# Mutating a helical minibinder against a ChrR-like cupin

A tyrosine on a loop, just beyond a short alanine-rich helix, marked the site studied here, alongside strands bearing aromatic and aliphatic side chains. The target was a bacterial ChrR-like cupin domain-containing protein, possibly represented by a single domain.

Target sequence: MRNGPATIVDQLRSLELQEPGAAAAAVYDQPIALRLLYEDPASGEEHYLVRYPAGVRGRVHRHTAAHTIVVLEGRLDANGQVIGPGAYAHFPAGEPMQHQATAQGPCLFVLLFHGPFDVEVLGEQSGGC

Starting binder, 63 residues: MTAEEIDKLFGEVIVRLLKENGKLTKEVLMMIFEEFDKLAEKYPEMKKSVQFMKHYLKIMLSQ

The predicted pose of the binder on its target:
């Protein structure tokens, strides 16, 4: 049995974030910036620091693993609730993940997935909803 | 490789697979990840960029 060393970031706000390159713009309308903080492939844990630009609009609904959000700066509309700096929000598995920054400014938040990433395509039909 | 060359390779994979399959689904995302892994095998300096793009596309698909 093997355990890795602890992952410690003293100042989350000091981390540099990455954005995708411009040539891939055909896929994403409003680029976000992110940084991977921690991952464990065995459990499916993936932890990120994410920055949404101001005015990012909601996207197509997806089923996701249980996830947790801690807002560091700005305001985030998370699953229909607007939360601000210092907020902690946990969403159980199966809850759709719908996040958007408000128009007031960018939002910086920690995003913790607690299990394997899973996505379902909206528009699936079984005959009537 | 330059950042522009790396980005062009990512864009070519993404555009091709979206054209061939119509829309971004979980299955198409996995195909993109497989092609990105092949890029990292061919160009070891792309390994970190591939890791980033995989995480990025997961988050973008989850929005």
């Amino acid at each position: 049995m093997r355990n890795g060393p602890a992952t410690i970031v003293d100042q989350l706000r000091s981390l540099e974030l990455q954005e995708p390159g411009a040539a891939a713009a055909a896929v994403y309308d409003q680029p976000i910036a992110l940084r991977l903080l921690y991952e464990d492939p065995a459990s499916g844990e993936e932890h990120y620091l994410v920055r949404y630009p101001a005015g990012v609009r909601g996207r197509v609904h997806r089923h996701t693993a249980a996830h947790t959000i801690v807002v560091l700066e700005g305001r985030l509309d998370a699953n229909g609730q607007v939360i601000g700096p210092g907020a902690y929000a946990h969403f159980p598995a199966g809850e759709p993940m719908q996040h958007q920054a408000t128009a007031q400014g960018p939002c910086l938040f920690v995003l913790l997935f607690h299990g394997p990433f899973d996505v379902e395509v909206l528009g699936e039909q079984s005959g009537g909803c | 490789m330059t950042a522009e060359e790396i980005d062009k390779l990512f864009g070519e994979v993404i555009v091709r697979l979206l054209k061939e399959n119509g829309k971004l689904t979980k299955e198409v995302l996995m195909m993109i990840f497989e092609e990105f892994d092949k890029l990292a095998e061919k160009y070891p300096e792309m390994k970190k960029s591939v890791q980033f793009m995989k995480h990025y596309l997961k988050i973008m698909l989850s929005q």

Every structure and binding effect described here was predicted by computation rather than measured. Each candidate was made from the best design so far, called the baseline, and compared with it.

## Q63→L

The predicted effect of Q63→L on binding was favorable. At the binder's C-terminus, glutamine had rested against target Y52 and R59, whereas leucine lay against Y52 and V56. A nonpolar side chain probably suited these aromatic and aliphatic neighbors better. This candidate became the baseline.

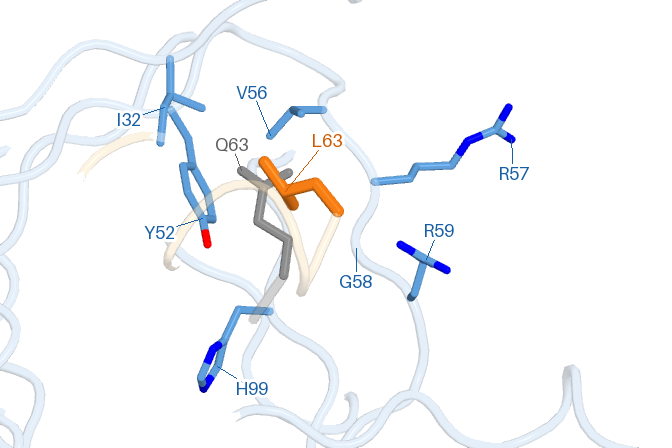
Q63→L near target Y52, V56 and R59, with the old side chain gray, the new one orange and target residues blue. Throughout, dashed lines are the polar contacts of just the one model drawn; some don't hold up in repeat predictions, and the text doesn't count them.

## I59→V and M60→R

The outcome of I59→V with M60→R was a large gain in predicted binding. In binder helix 3, the smaller V59 kept target L34 and Y48, left I32 and F117, and reached L111. R60 retained methionine's packing against target Y28 and I32 while adding hydrogen bonds to the Q30 backbone and, through its own backbone, to Y28.

The binder also shifted, bringing its L29 and M30 onto target F117. Neither mutation could be credited alone, and both entered the baseline.

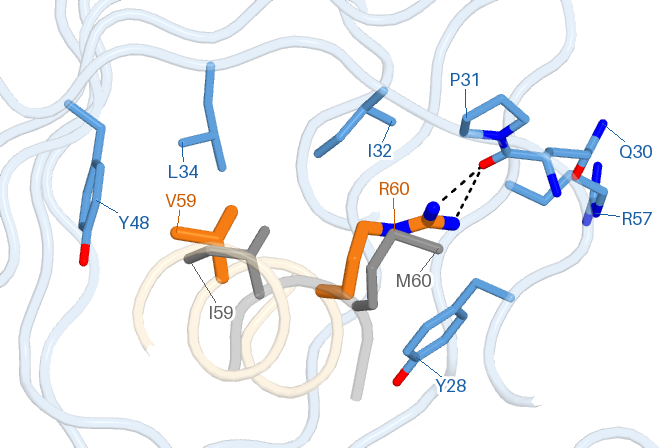
I59→V and M60→R with target Y28, Q30, I32, L34 and Y48.

## K26→H

The K26→H candidate's affinity was estimated to be lower than the baseline's. In binder helix 2, lysine had formed a salt bridge with target D118 and a hydrogen bond to the F117 backbone. Histidine touched the same residues without these polar interactions, probably because it is shorter and mostly uncharged. K26 was retained.

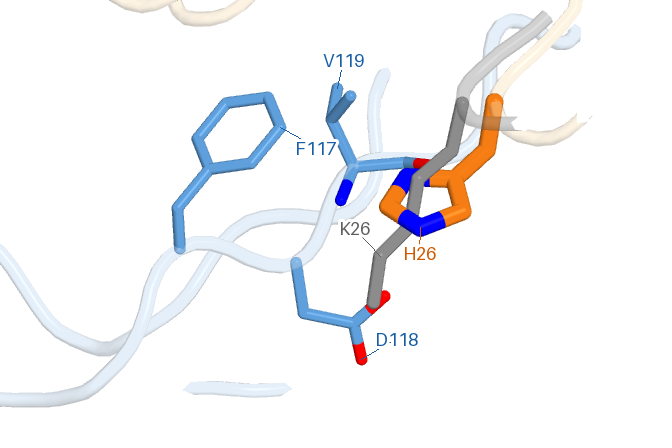
K26→H beside target F117, D118 and V119.

## K23→L and R60→L

Together, K23→L and R60→L had a strongly detrimental effect on computed binding. Binder loop position 23 only grazed target E124 with either side chain. L60 still met target Y28 and I32 but lacked arginine's hydrogen bonds to Y28 and Q30. That made position 60 the likelier cause, although the mutations were not separated. Neither was kept.

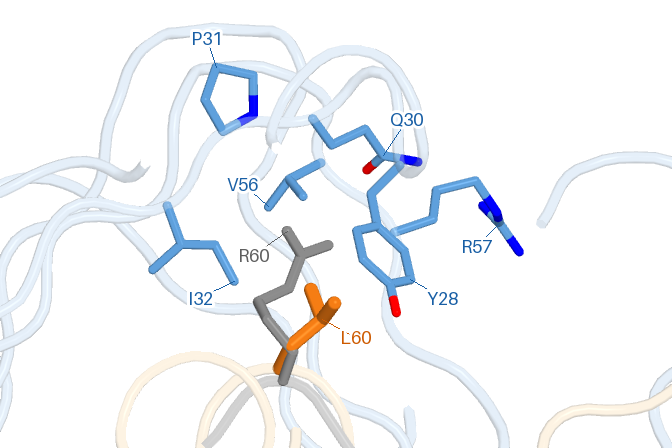
R60→L near target Y28, Q30 and I32.

## D7→I

D7→I led to a predicted loss of binding. In binder helix 1, aspartate had hydrogen-bonded to the backbone of target A22 and A23, at the start of the short helix. Isoleucine still touched target G21 and A23, but its side chain cannot form hydrogen bonds, which plausibly explained the loss. The baseline stood.

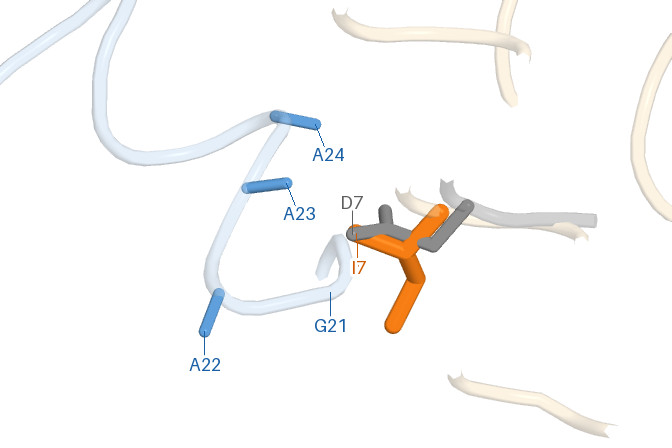
D7→I beside target G21, A22, A23 and A24.

## F52→E

The estimated affinity of the F52→E candidate fell far below the baseline's. From binder helix 3, phenylalanine had spread across target Q18, E19, P20 and L34. Glutamate offered only a hydrogen bond to Q18, apparently a poor exchange for the ring's broad packing surface. F52 stayed.

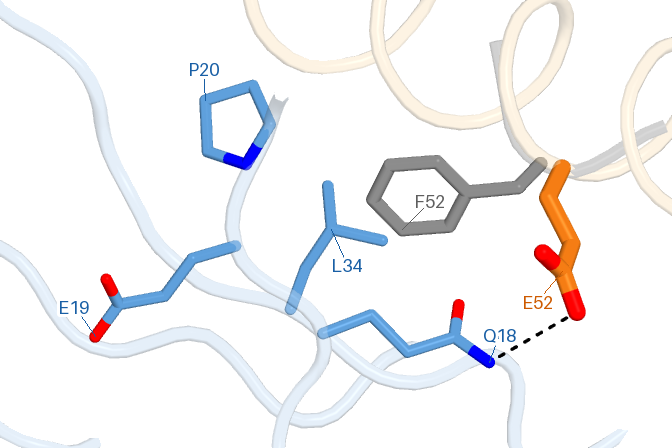
F52→E with target Q18, E19, P20 and L34.

## D7→Q

The modelled effect of D7→Q on binding was favorable. Glutamine preserved aspartate's hydrogen bonds to the backbone of target A22 and A23, though it no longer packed against A22. Elsewhere, binder M53 and Y56 gained contact with target A24, and binder L57 moved from target V27 to Y28.

Read beside the isoleucine result, this suggested that position 7 needed hydrogen bonding but not a negative charge. The gain itself may have come from the adjusted packing. Q7 joined the baseline.

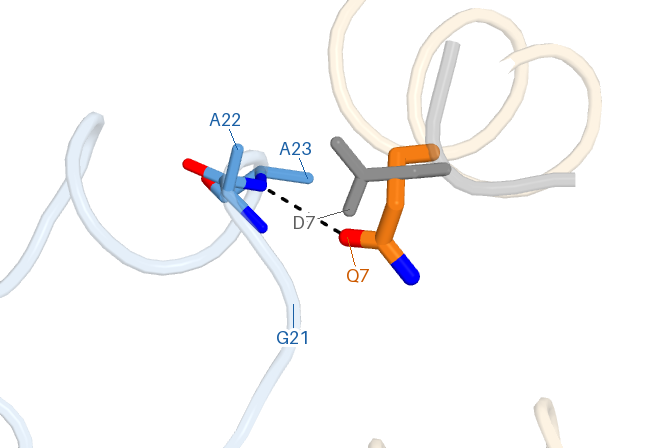
D7→Q beside target G21, A22 and A23.

## F52→N

The outcome of F52→N was a large loss of predicted binding. Asparagine scarcely reached target Q18 and gave up the ring's contacts with E19, P20 and L34. Since a neutral replacement had also fared badly, lost packing seemed a better explanation at this position than glutamate's charge alone. The candidate was discarded.

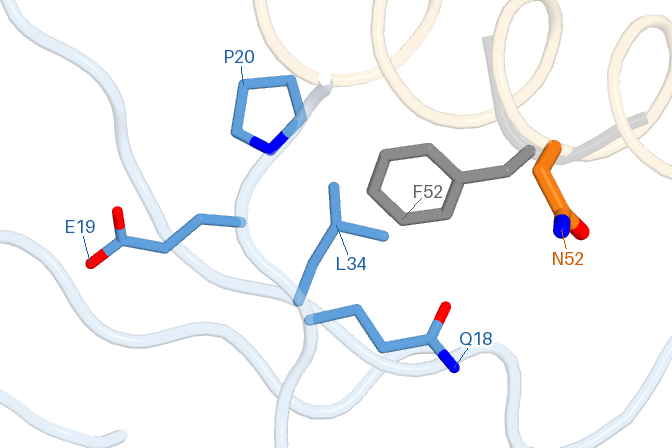
F52→N with target Q18, E19, P20 and L34.

## L18→F and F52→Y

With L18→F and F52→Y, affinity was estimated to be much lower than the baseline's. Position 18 in binder helix 1 remained at the fringe of target A26 and V27. Tyrosine at binder position 52 kept phenylalanine's partners and added a hydrogen bond to the target Q18 backbone, while binder Q7 lost its packing against target A23.

These contacts did not explain so large a loss, and either mutation could have been responsible. Both were dropped.

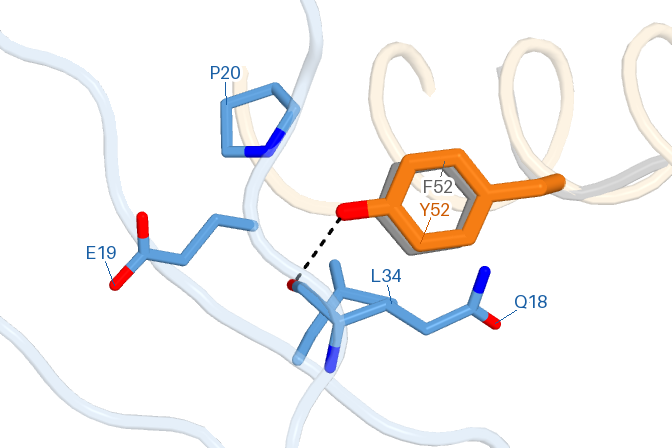
F52→Y with target Q18, E19, P20 and L34.

## L63→Q

The reversion L63→Q was detrimental to predicted binding. In this baseline, the binder's terminal leucine sat among target Y52, H99, F109 and L111. Glutamine kept the packing and backbone-to-backbone hydrogen bond with H99 but lost the other partners. This again pointed to a preference for a hydrophobic terminal residue, and L63 remained.

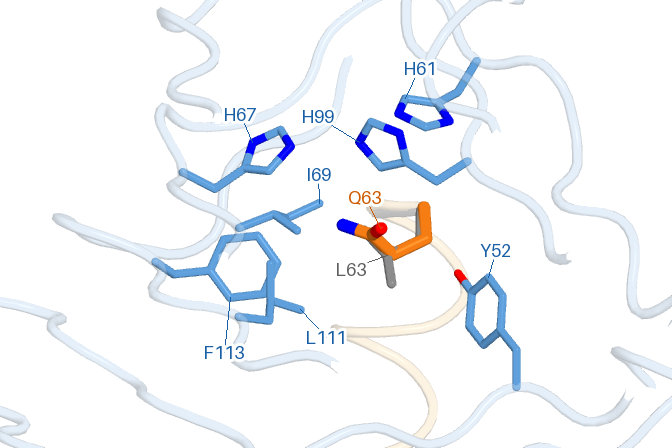
L63→Q near target Y52, H99, L111 and F113.

## M53→Y

M53→Y produced a large computed loss of binding. In binder helix 3, methionine had touched target A24. Tyrosine kept that contact, reached P20 and hydrogen-bonded to the G21 backbone. However, binder Q7 lost its hold on target A23, and the binder L61 backbone lost its bond to target Y28. The bulky ring may have gained local contacts at the expense of the wider fit. M53 was kept.

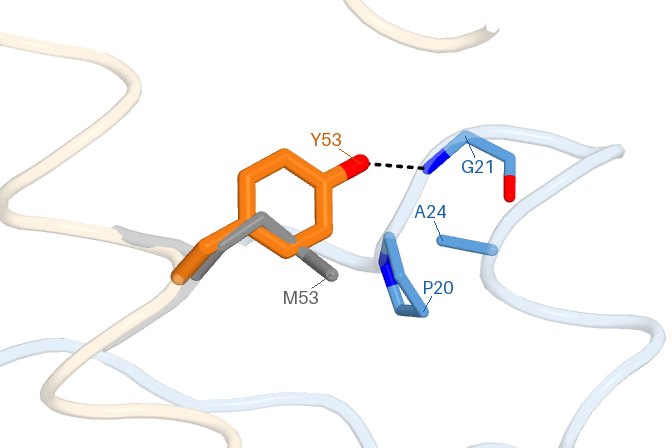
M53→Y beside target P20, G21 and A24.

## R60→W

The R60→W candidate's expected affinity was far below the baseline's. Tryptophan lay against target Y28 and R59, giving up arginine's contact with I32 and its hydrogen bond to the Q30 backbone. Binder Q7 also lost its hydrogen bonds to target A22 and A23. A large, rigid ring apparently could not replace a flexible chain with a polar tip, so R60 stayed.

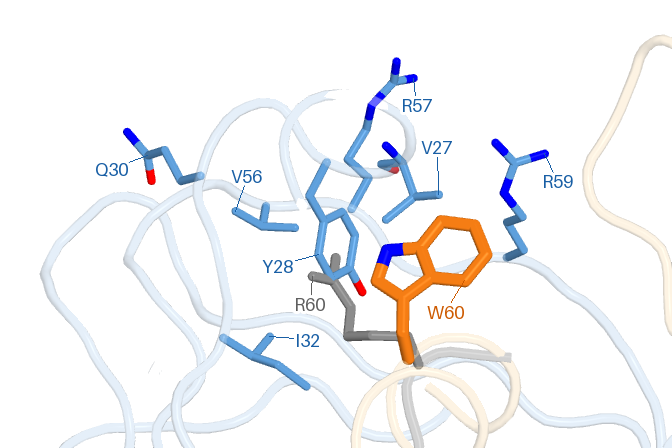
R60→W near target Y28, Q30, I32 and R59.

## L57→A

The predicted effect of L57→A was strongly detrimental. Leucine in binder helix 3 had leaned on target Y28, which alanine could hardly reach. The binder shifted, making some new contacts, but its Q7 and I14 lost packing against target A23 and its M30 left target F117. Leucine's bulk probably helped seat the whole binder, and the mutation was rejected.

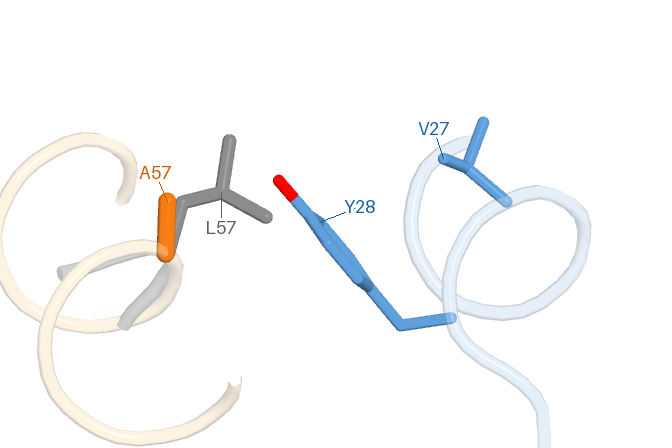
L57→A beside target V27 and Y28.

## Y56→F

The outcome of Y56→F was a large loss of modelled binding. In binder helix 3, phenylalanine kept the contacts with target P20, A24, I32 and L34 and added Y28. Without the hydroxyl, however, it could not hydrogen-bond to the I32 backbone. That bond probably mattered more than the extra packing, although contacts elsewhere were also rearranged. Y56 was retained.

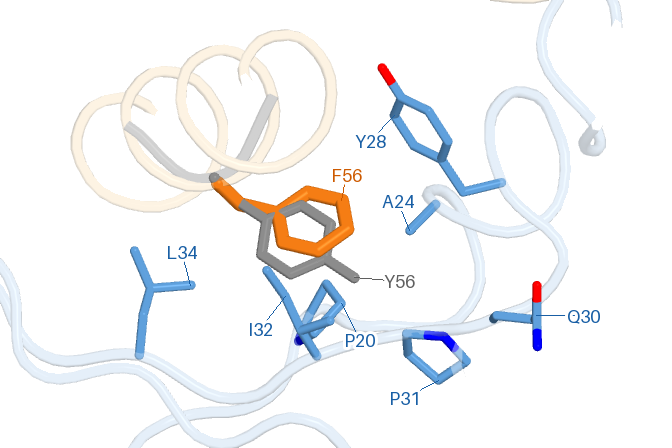
Y56→F among target P20, A24, Y28, I32 and L34.

## L24→N

Affinity after L24→N was estimated to be much lower than the baseline's. From the loop after binder helix 1, leucine had rested on target Y28. Asparagine merely brushed target Y28, R59 and V121, and packing against target A23 and A24 was reduced as well. Nonpolar contact with Y28 seemed valuable even from a loop. The baseline was unchanged.

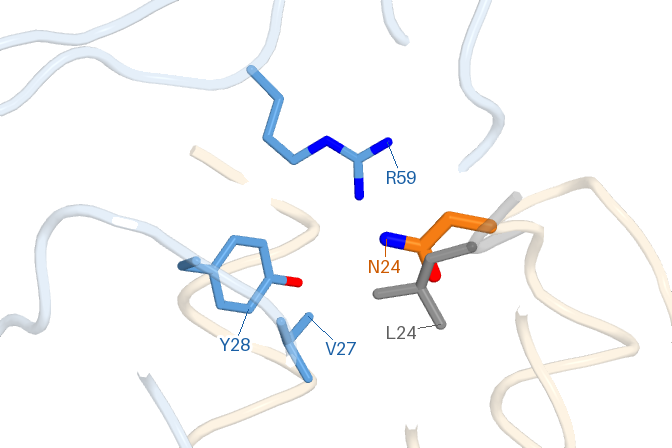
L24→N near target V27, Y28 and R59.

## R60→V

R60→V had a strongly detrimental effect on predicted binding. Valine touched only target Y28, losing I32 and the bond to the Q30 backbone. Binder L24 and L57 also left Y28, and binder Y56 lost its bond to I32. As with leucine and tryptophan, the result suggested that this position favored reach combined with a polar tip. R60 was kept.

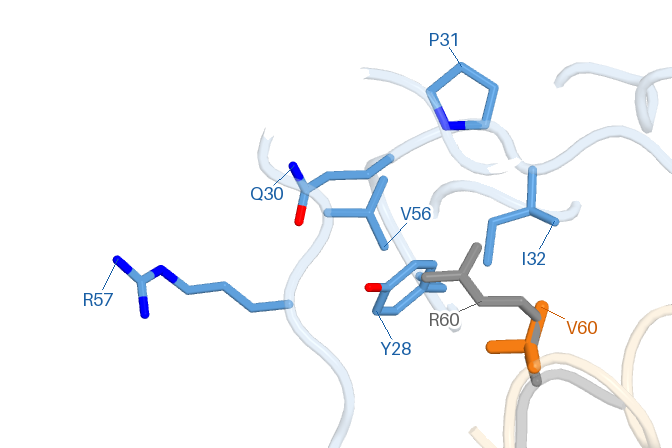
R60→V near target Y28, Q30 and I32.

## The final design and the target's preferences

The best design carried D7→Q, I59→V, M60→R and Q63→L. It was predicted to bind far better than the starting binder, and its interface was modelled with confidence.

Final sequence: MTAEEIQKLFGEVIVRLLKENGKLTKEVLMMIFEEFDKLAEKYPEMKKSVQFMKHYLKVRLSL

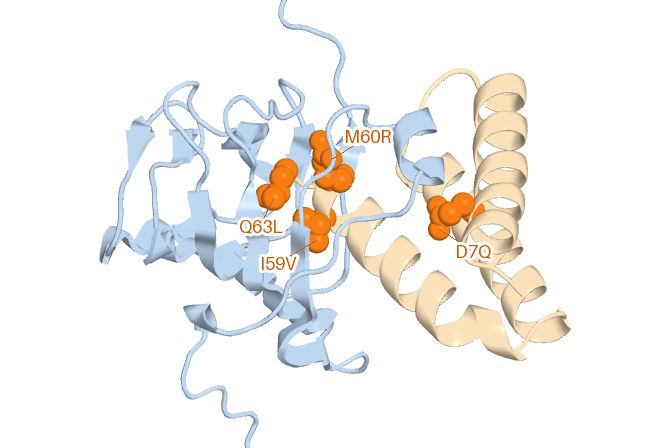
The final complex, with the target pale blue, the binder pale orange and side chains that differ from the start as orange spheres.

The predictions favored an interface carried mainly by binder helix 3. It called for phenylalanine at 52 against target P20 and L34, tyrosine at 56 to bond to the target I32 backbone, and arginine at 60 to lie along target Y28 and reach the Q30 backbone. Binder leucines at 24 and 57 also met Y28, while a leucine at 63 fitted among target Y52, F109 and L111. Valine at binder position 59 belonged to this arrangement but was never tested alone.

Away from that helix, the predictions favored a hydrogen-bonding side chain at binder position 7, glutamine being the best tried, and lysine at 26 opposite target D118. They argued against smaller or polar replacements for the packing residues, a bulky ring at 53 or 60, and the removal of groups that hydrogen-bonded to the target's backbone.